The target is uroporphyrin-III C-methyltransferase from Bacillales: MAVEREIPHFQIKRIYEPYAASDGTRILVDRLWPRGVLKAEARIDRWMKDIAPSPELRKWFGHQPERFAEFARMYEQELTTDATKQALVTELLSLSGTVTLLYAAKDERHNHAVVLLELLRKTAKEGFG

The starting design is a 63-residue minibinder: MLSEEDREQARDSIEEVIKDEKDWGESREDAFKAAKEVGKAFGMEEEDMLSLIQYFIDKIYNQ

Computed backbone of the complex, before any changes:
Amino acid sequence: MAVEREIPHFQIKRIYEPYAASDGTRILVDRLWPRGVLKAEARIDRWMKDIAPSPELRKWFGHQPERFAEFARMYEQELTTDATKQALVTELLSLSGTVTLLYAAKDERHNHAVVLLELLRKTAKEGFG
Amino acid sequence: MLSEEDREQARDSIEEVIKDEKDWGESREDAFKAAKEVGKAFGMEEEDMLSLIQYFIDKIYNQ
């Protein structure tokens, strides 16, 4: 019988929503600094800009919902094959408590933070053997 | 005064936003405006900010 590992409670949230203490560890996962957000007031614990999709993938996706399925596969490929992104995924999985992934995109259903969240939950469930 | 880390982040962020604007075919003027927003978000002094932005605009758009 496999022993379940304690894993962080991952969630996503637009950076423009108000800060809440229940957010726990707040990690910005966008490559570009979000428009209209003062750094001094952002209350982020970590800016993981290198976990975001590559500039080329971001440009190709262009926030077009019809491309989201292919975008998700390509971004998951980046997360599983790029050494820098792999290390950041490992860092996230090593955290405890609630971890909130912050993003700026207006489309709350078709963005990279959704893909990252699913990968983290899937990876934590499968364990790192 | 910005810490050394904040100055480095601001510099990197300004460069990245200018590259992004060029990649999307935006004008030098629009890239300048976007970069200025970033510099202000980090609390940069205006004269230093404007000089840095002009440096990256020239570097990226004149290639």

The site on the target mixes positive charges (Arg31, Arg35, Lys39, Lys49, Arg58, Lys59) with hydrophobic side chains (Leu32, Trp33, Trp47). Every structure and outcome here is computed rather than measured.

At the start, Asp6, Asp12 and Asp20 on binder helix 1 form salt bridges with target Lys39, Lys49 and Arg58, respectively. On helix 2, Glu37 pairs with target Arg35, and Phe42 rests against target Trp33, Lys39 and Trp47. Each mutant is built from and compared with the best design so far, the current lead.

The first mutant changes Asp6 and Asp23, both on helix 1, to Tyr and is a far poorer predicted binder. Tyr6 still touches target Lys39 but cannot keep the salt bridge, while Tyr23 lies against target Lys59 as the aspartate did. Removing two negative charges beside lysines is a plausible cause, though their effects cannot be separated. The starting design remains the lead.

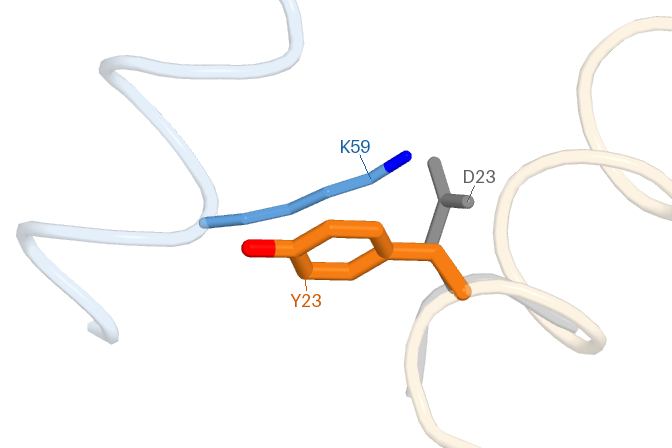
Asp23 to Tyr beside target Lys59, with the old side chain gray, the new one orange and the target blue. Throughout, dashed lines are the polar contacts of just the one model drawn; the discussion ignores those that don't recur across predictions.

Combining Asp12 to Glu, Glu16 to Asp and Val17 to Met on helix 1 with Ala41 to Gly on helix 2 is expected to help. The salt bridge to target Lys49 passes from position 12 to Asp16, and the longer Met17 rests on target Leu32, which valine only grazed. Gly41 keeps the backbone hydrogen bond to target Lys39, while Glu37 loses its bridge to target Arg35. No single mutation can take the credit, and all four enter the current lead.

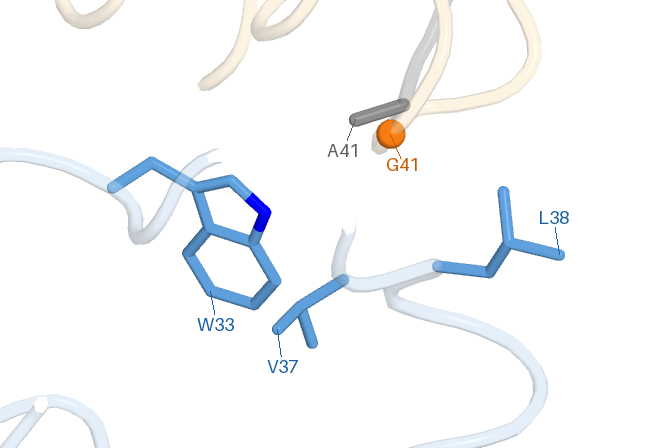
Ala41 to Gly, with target Trp33, Val37 and Leu38.

Gln9 to Arg with Asp16 to Lys is expected to hurt badly. In the lead, these helix 1 residues touch target Trp47 and pair with target Lys49, respectively; the mutant cannot be placed reliably. Two new positive charges facing a basic surface probably bring repulsion.

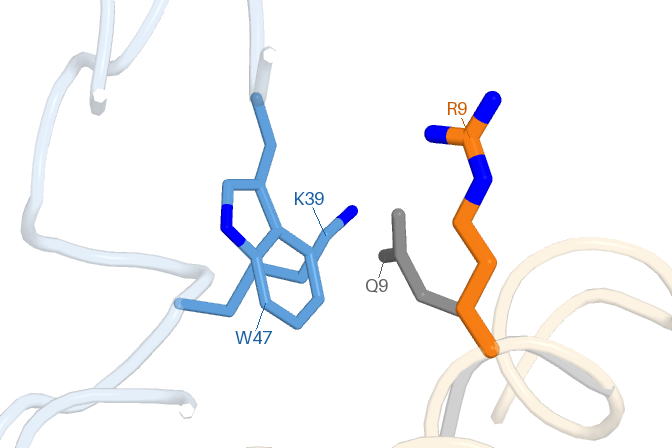
Gln9 to Arg, laid onto the earlier design's pose, near target Lys39 and Trp47.

Gln9 to Glu leaves predicted binding about the same. Glu9 stays against target Trp47 and adds a salt bridge to target Lys39, but Asp16 loses its bridge to target Lys49. The gain and loss may cancel, and the lead keeps Gln9.

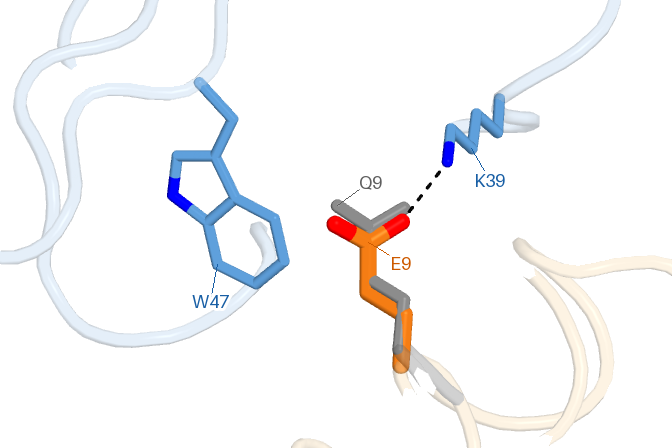
Gln9 to Glu, with target Lys39 and Trp47.

Asp16 to Gln with Ala34 to Gln gives a much poorer predicted binder. No dependable pose emerges. Neutral glutamine cannot replace the salt bridge to target Lys49, and it adds bulk on helix 2 where Ala34 only brushed target Arg35. Either change could be responsible.

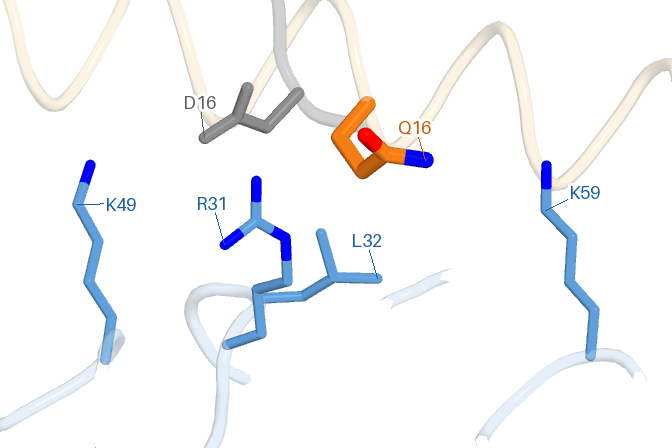
Asp16 to Gln, with target Arg31, Leu32, Lys49 and Lys59.

On helix 2, Ala34 to Ile plus Glu37 to Pro is expected to hurt greatly. Ile34 makes fuller contact with target Arg35, but position 37 gives up that arginine and just grazes target Gly36. Proline lacks the backbone NH that helical hydrogen bonding needs, so a disturbed helix is a reasonable suspicion.

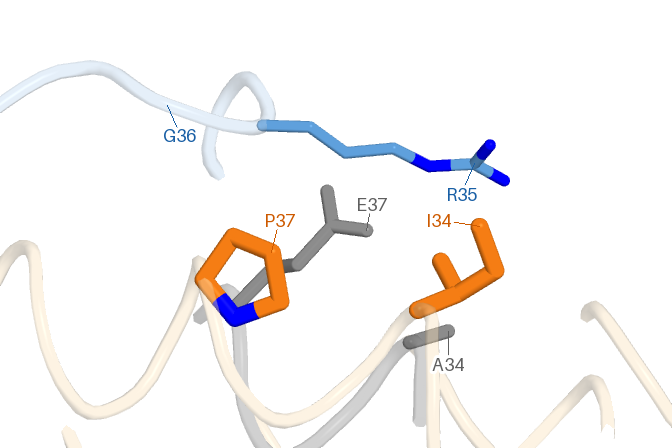
Glu37 to Pro and Ala34 to Ile, with target Arg35 and Gly36.

The mutant carrying Ser13 to Trp and Adp20's counterpart change, Asp20 to Glu, is a far poorer predicted binder, and its position on the target is uncertain. In the lead's helix 1, Ser13 lightly touches target Trp33 and Trp47, while Asp20 contacts target Leu32 and pairs with target Arg58. A bulky indole may not fit beside the tryptophans, or the longer acid may misplace its charge.

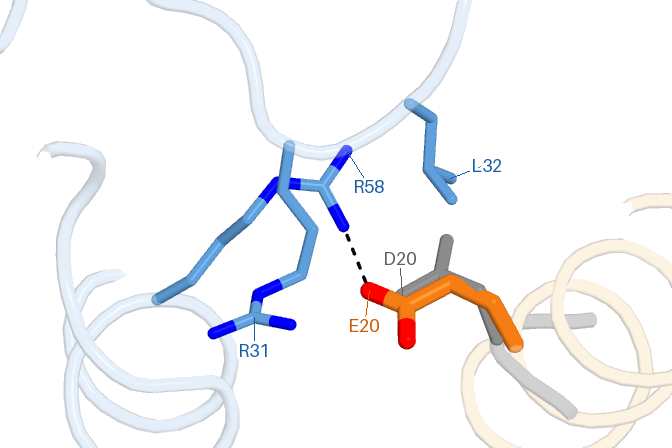
Asp20 to Glu, with target Arg31, Leu32 and Arg58.

Lys40 to Arg, on helix 2, is expected to make little difference. Either side chain only skims target Leu38. Around target Arg35, binder Ala34 gains a contact and Glu37 takes over a salt bridge from Glu21, apparently an even exchange. The lead keeps Lys40.

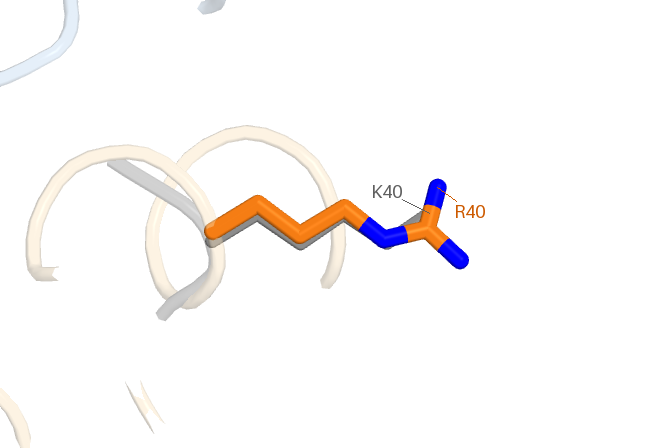
Lys40 to Arg, with no target residue close enough to draw.

Asp6 to Trp together with Gly41 to Ala is expected to hurt. Trp6 trades the salt bridge with target Lys39 for contact with target Trp33, Lys39, Ile44 and Trp47, and Ala41 keeps the backbone hydrogen bond. Other contacts appear, including a bridge from Glu5 to target Arg46, while Met17 and Glu37 come away from target Leu32 and Arg35. The new contacts seem not to repay the losses, and neither mutation is kept.

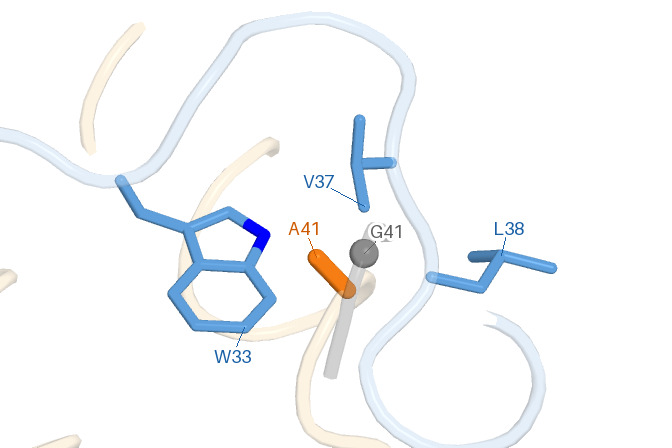
Gly41 to Ala, with target Trp33, Val37 and Leu38.

Ser13 to Ala with Phe42 to Leu makes a better predicted binder. Ala13 settles against target Trp47, which serine hardly touched. Leu42 keeps the contacts that the lead's Phe42 had with target Trp33 and Lys39 and also reaches Trp47, while Ala34 closes on target Arg35. Both new residues are nonpolar and favor helices, and together they may fit the tryptophans more snugly. The pair joins the current lead.

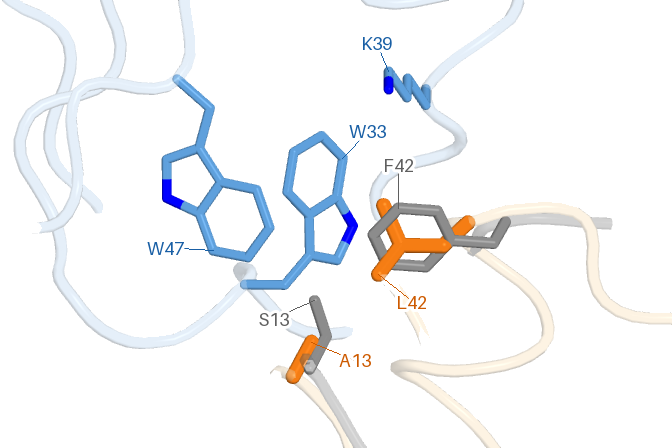
Phe42 to Leu and Ser13 to Ala, with target Trp33, Lys39 and Trp47.

Asp16 to Tyr yields a poorer predicted binder. In this lead, Asp16 forms salt bridges with both Arg31 and Lys49 of the target. Tyrosine lies against Arg31 and hydrogen bonds to it, but makes neither bridge. As a lone mutation, this suggests that the negative charge matters here.

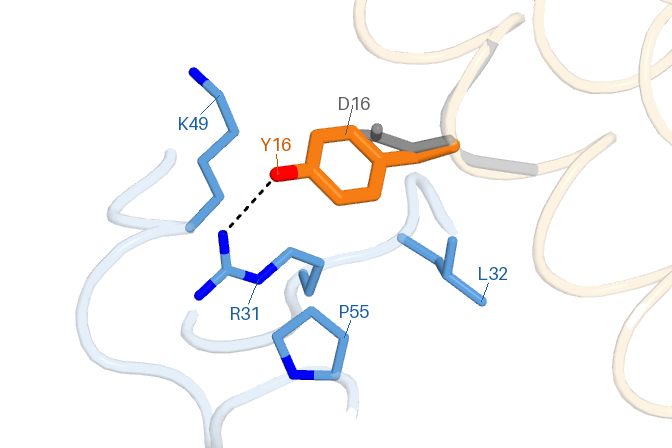
Asp16 to Tyr, with target Arg31, Leu32, Lys49 and Pro55.

Leu42 to Glu is expected to hurt severely. Leucine sits among target Trp33, Lys39 and Trp47, whereas the mutant finds no trustworthy pose. Even with a lysine nearby, stripping water from a carboxylate to set it against aromatic rings is probably too costly.

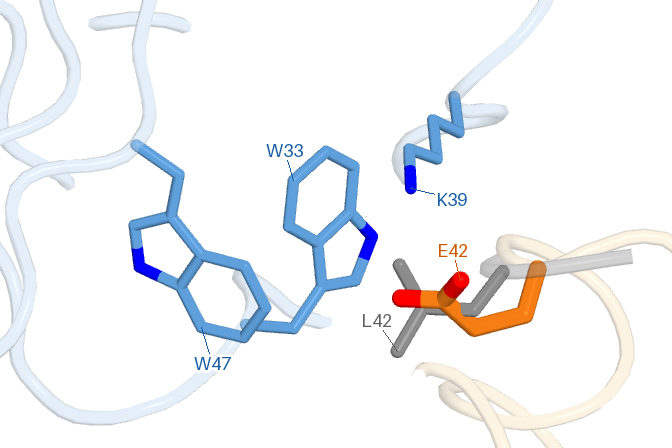
Leu42 to Glu, with target Trp33, Lys39 and Trp47.

With Ala34 to Gln and Gly41 to Glu, the design is a poorer predicted binder. Gln34 hydrogen bonds to target Arg35 where alanine simply rested against it, and Glu37 loses its packing there. Glu41 keeps the backbone bond to target Lys39, spreads over target Gly36, Val37 and Leu38, and hydrogen bonds to the Gly36 backbone. These contacts do not clearly explain the decline.

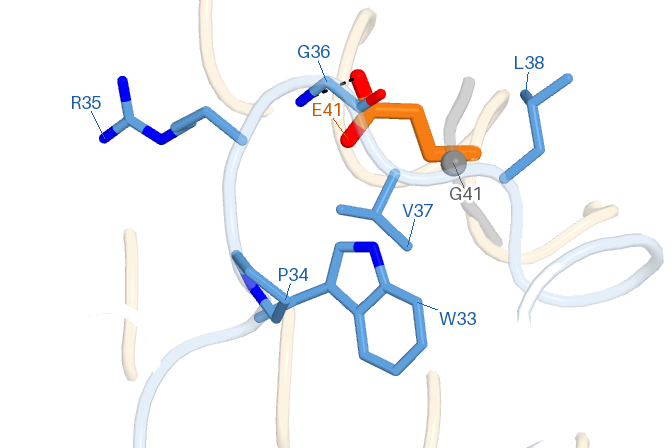
Gly41 to Glu beside the target loop from Trp33 to Leu38.

Taken together, Gln9 to Met, Met17 to Val, Trp24 to Phe and Leu42 to Phe are expected to hurt. Met9 touches target Lys39 and Trp47 but loses the hydrogen bond to the lysine. Val17 only brushes target Arg35, where methionine packed, and Ala34 loses that contact too. Phe24 adds target Arg58 and Lys59 to its neighbors, while Phe42 loses target Trp47. The effects cannot be apportioned, and the lead is unchanged.

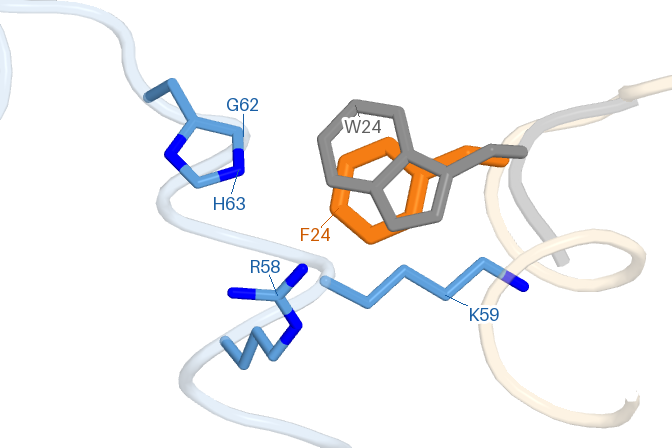
Trp24 to Phe, with target Arg58, Lys59, Gly62 and His63.

Glu29 to Ala is expected neither to help nor to hurt. This helix 2 position has no consistent target contact with either side chain, which probably explains its tolerance. Glu29 stays.

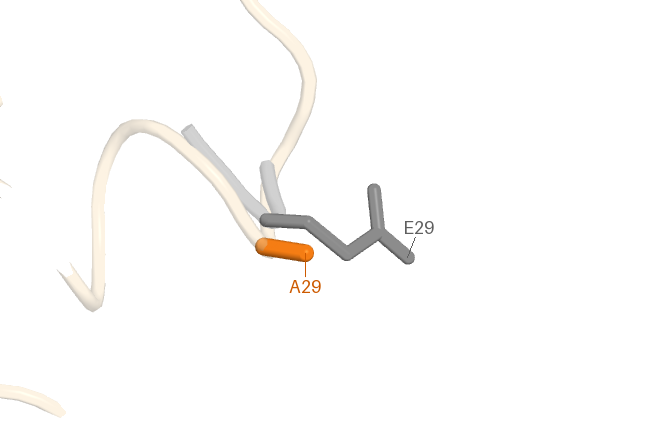
Glu29 to Ala, with no target residue near enough to show.

Trp24 to Phe alone gives a better predicted binder. On helix 1, the tryptophan touches target Gly62 and His63; phenylalanine keeps both and also lies against target Arg58 and Lys59. Binder Asp20 gains packing with target Arg58 as well. The smaller ring may let the helix settle closer to the hydrocarbon stems of these basic side chains. The mutation is kept, and its earlier appearance in a poorer mutant shows how a combination can hide a useful change.

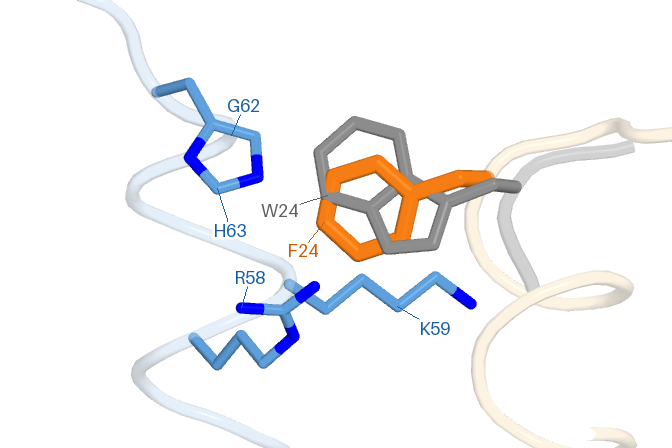
Trp24 to Phe as a single mutation, with target Arg58, Lys59, Gly62 and His63.

This lead is the best design overall and a far better predicted binder than the start, with a confidently modelled interface. It carries Asp12 to Glu, Ser13 to Ala, Glu16 to Asp, Val17 to Met, Trp24 to Phe, Ala41 to Gly and Phe42 to Leu.

Its sequence is: MLSEEDREQAREAIEDMIKDEKDFGESREDAFKAAKEVGKGLGMEEEDMLSLIQYFIDKIYNQ

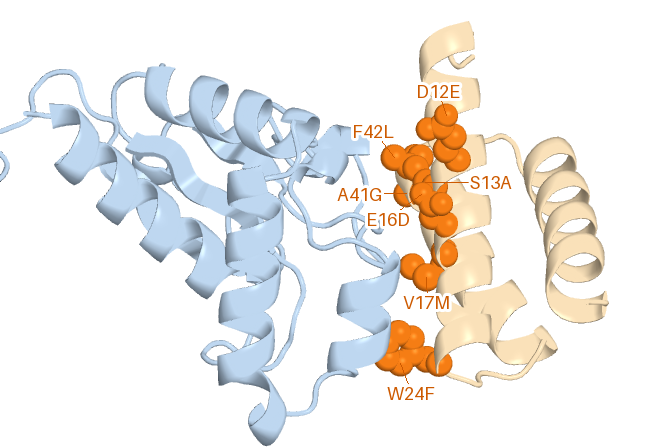
The final complex, with the target pale blue, the binder pale orange and side chains that differ from the start as orange spheres.

Against this target, the predictions favor an acidic stripe along binder helix 1. Asp6 pairs with target Lys39, Glu12 with target Lys49, Asp16 with target Arg31 and Lys49, Asp20 with target Arg31 and Arg58, and Asp23 with target Lys59. The evidence is most direct for Asp16. Binder position 9 accepts Gln or Glu.

They also favor nonpolar side chains of fitting size: Ala13 and Leu42, supported by Val38, at the target's tryptophans, and Phe24 beside target Arg58, Lys59, Gly62 and His63. Binder Met17, Ala34 and Glu37 surround target Arg35, while Gly41 makes a backbone hydrogen bond with target Lys39.

The predictions disfavor an acid at binder position 42 and tyrosine in place of Asp16. On the weaker evidence of combined mutations, they also argue against positive charges or lost acids on the binding face of helix 1, bulky residues at 6, 13, 34 and 41, and proline in helix 2.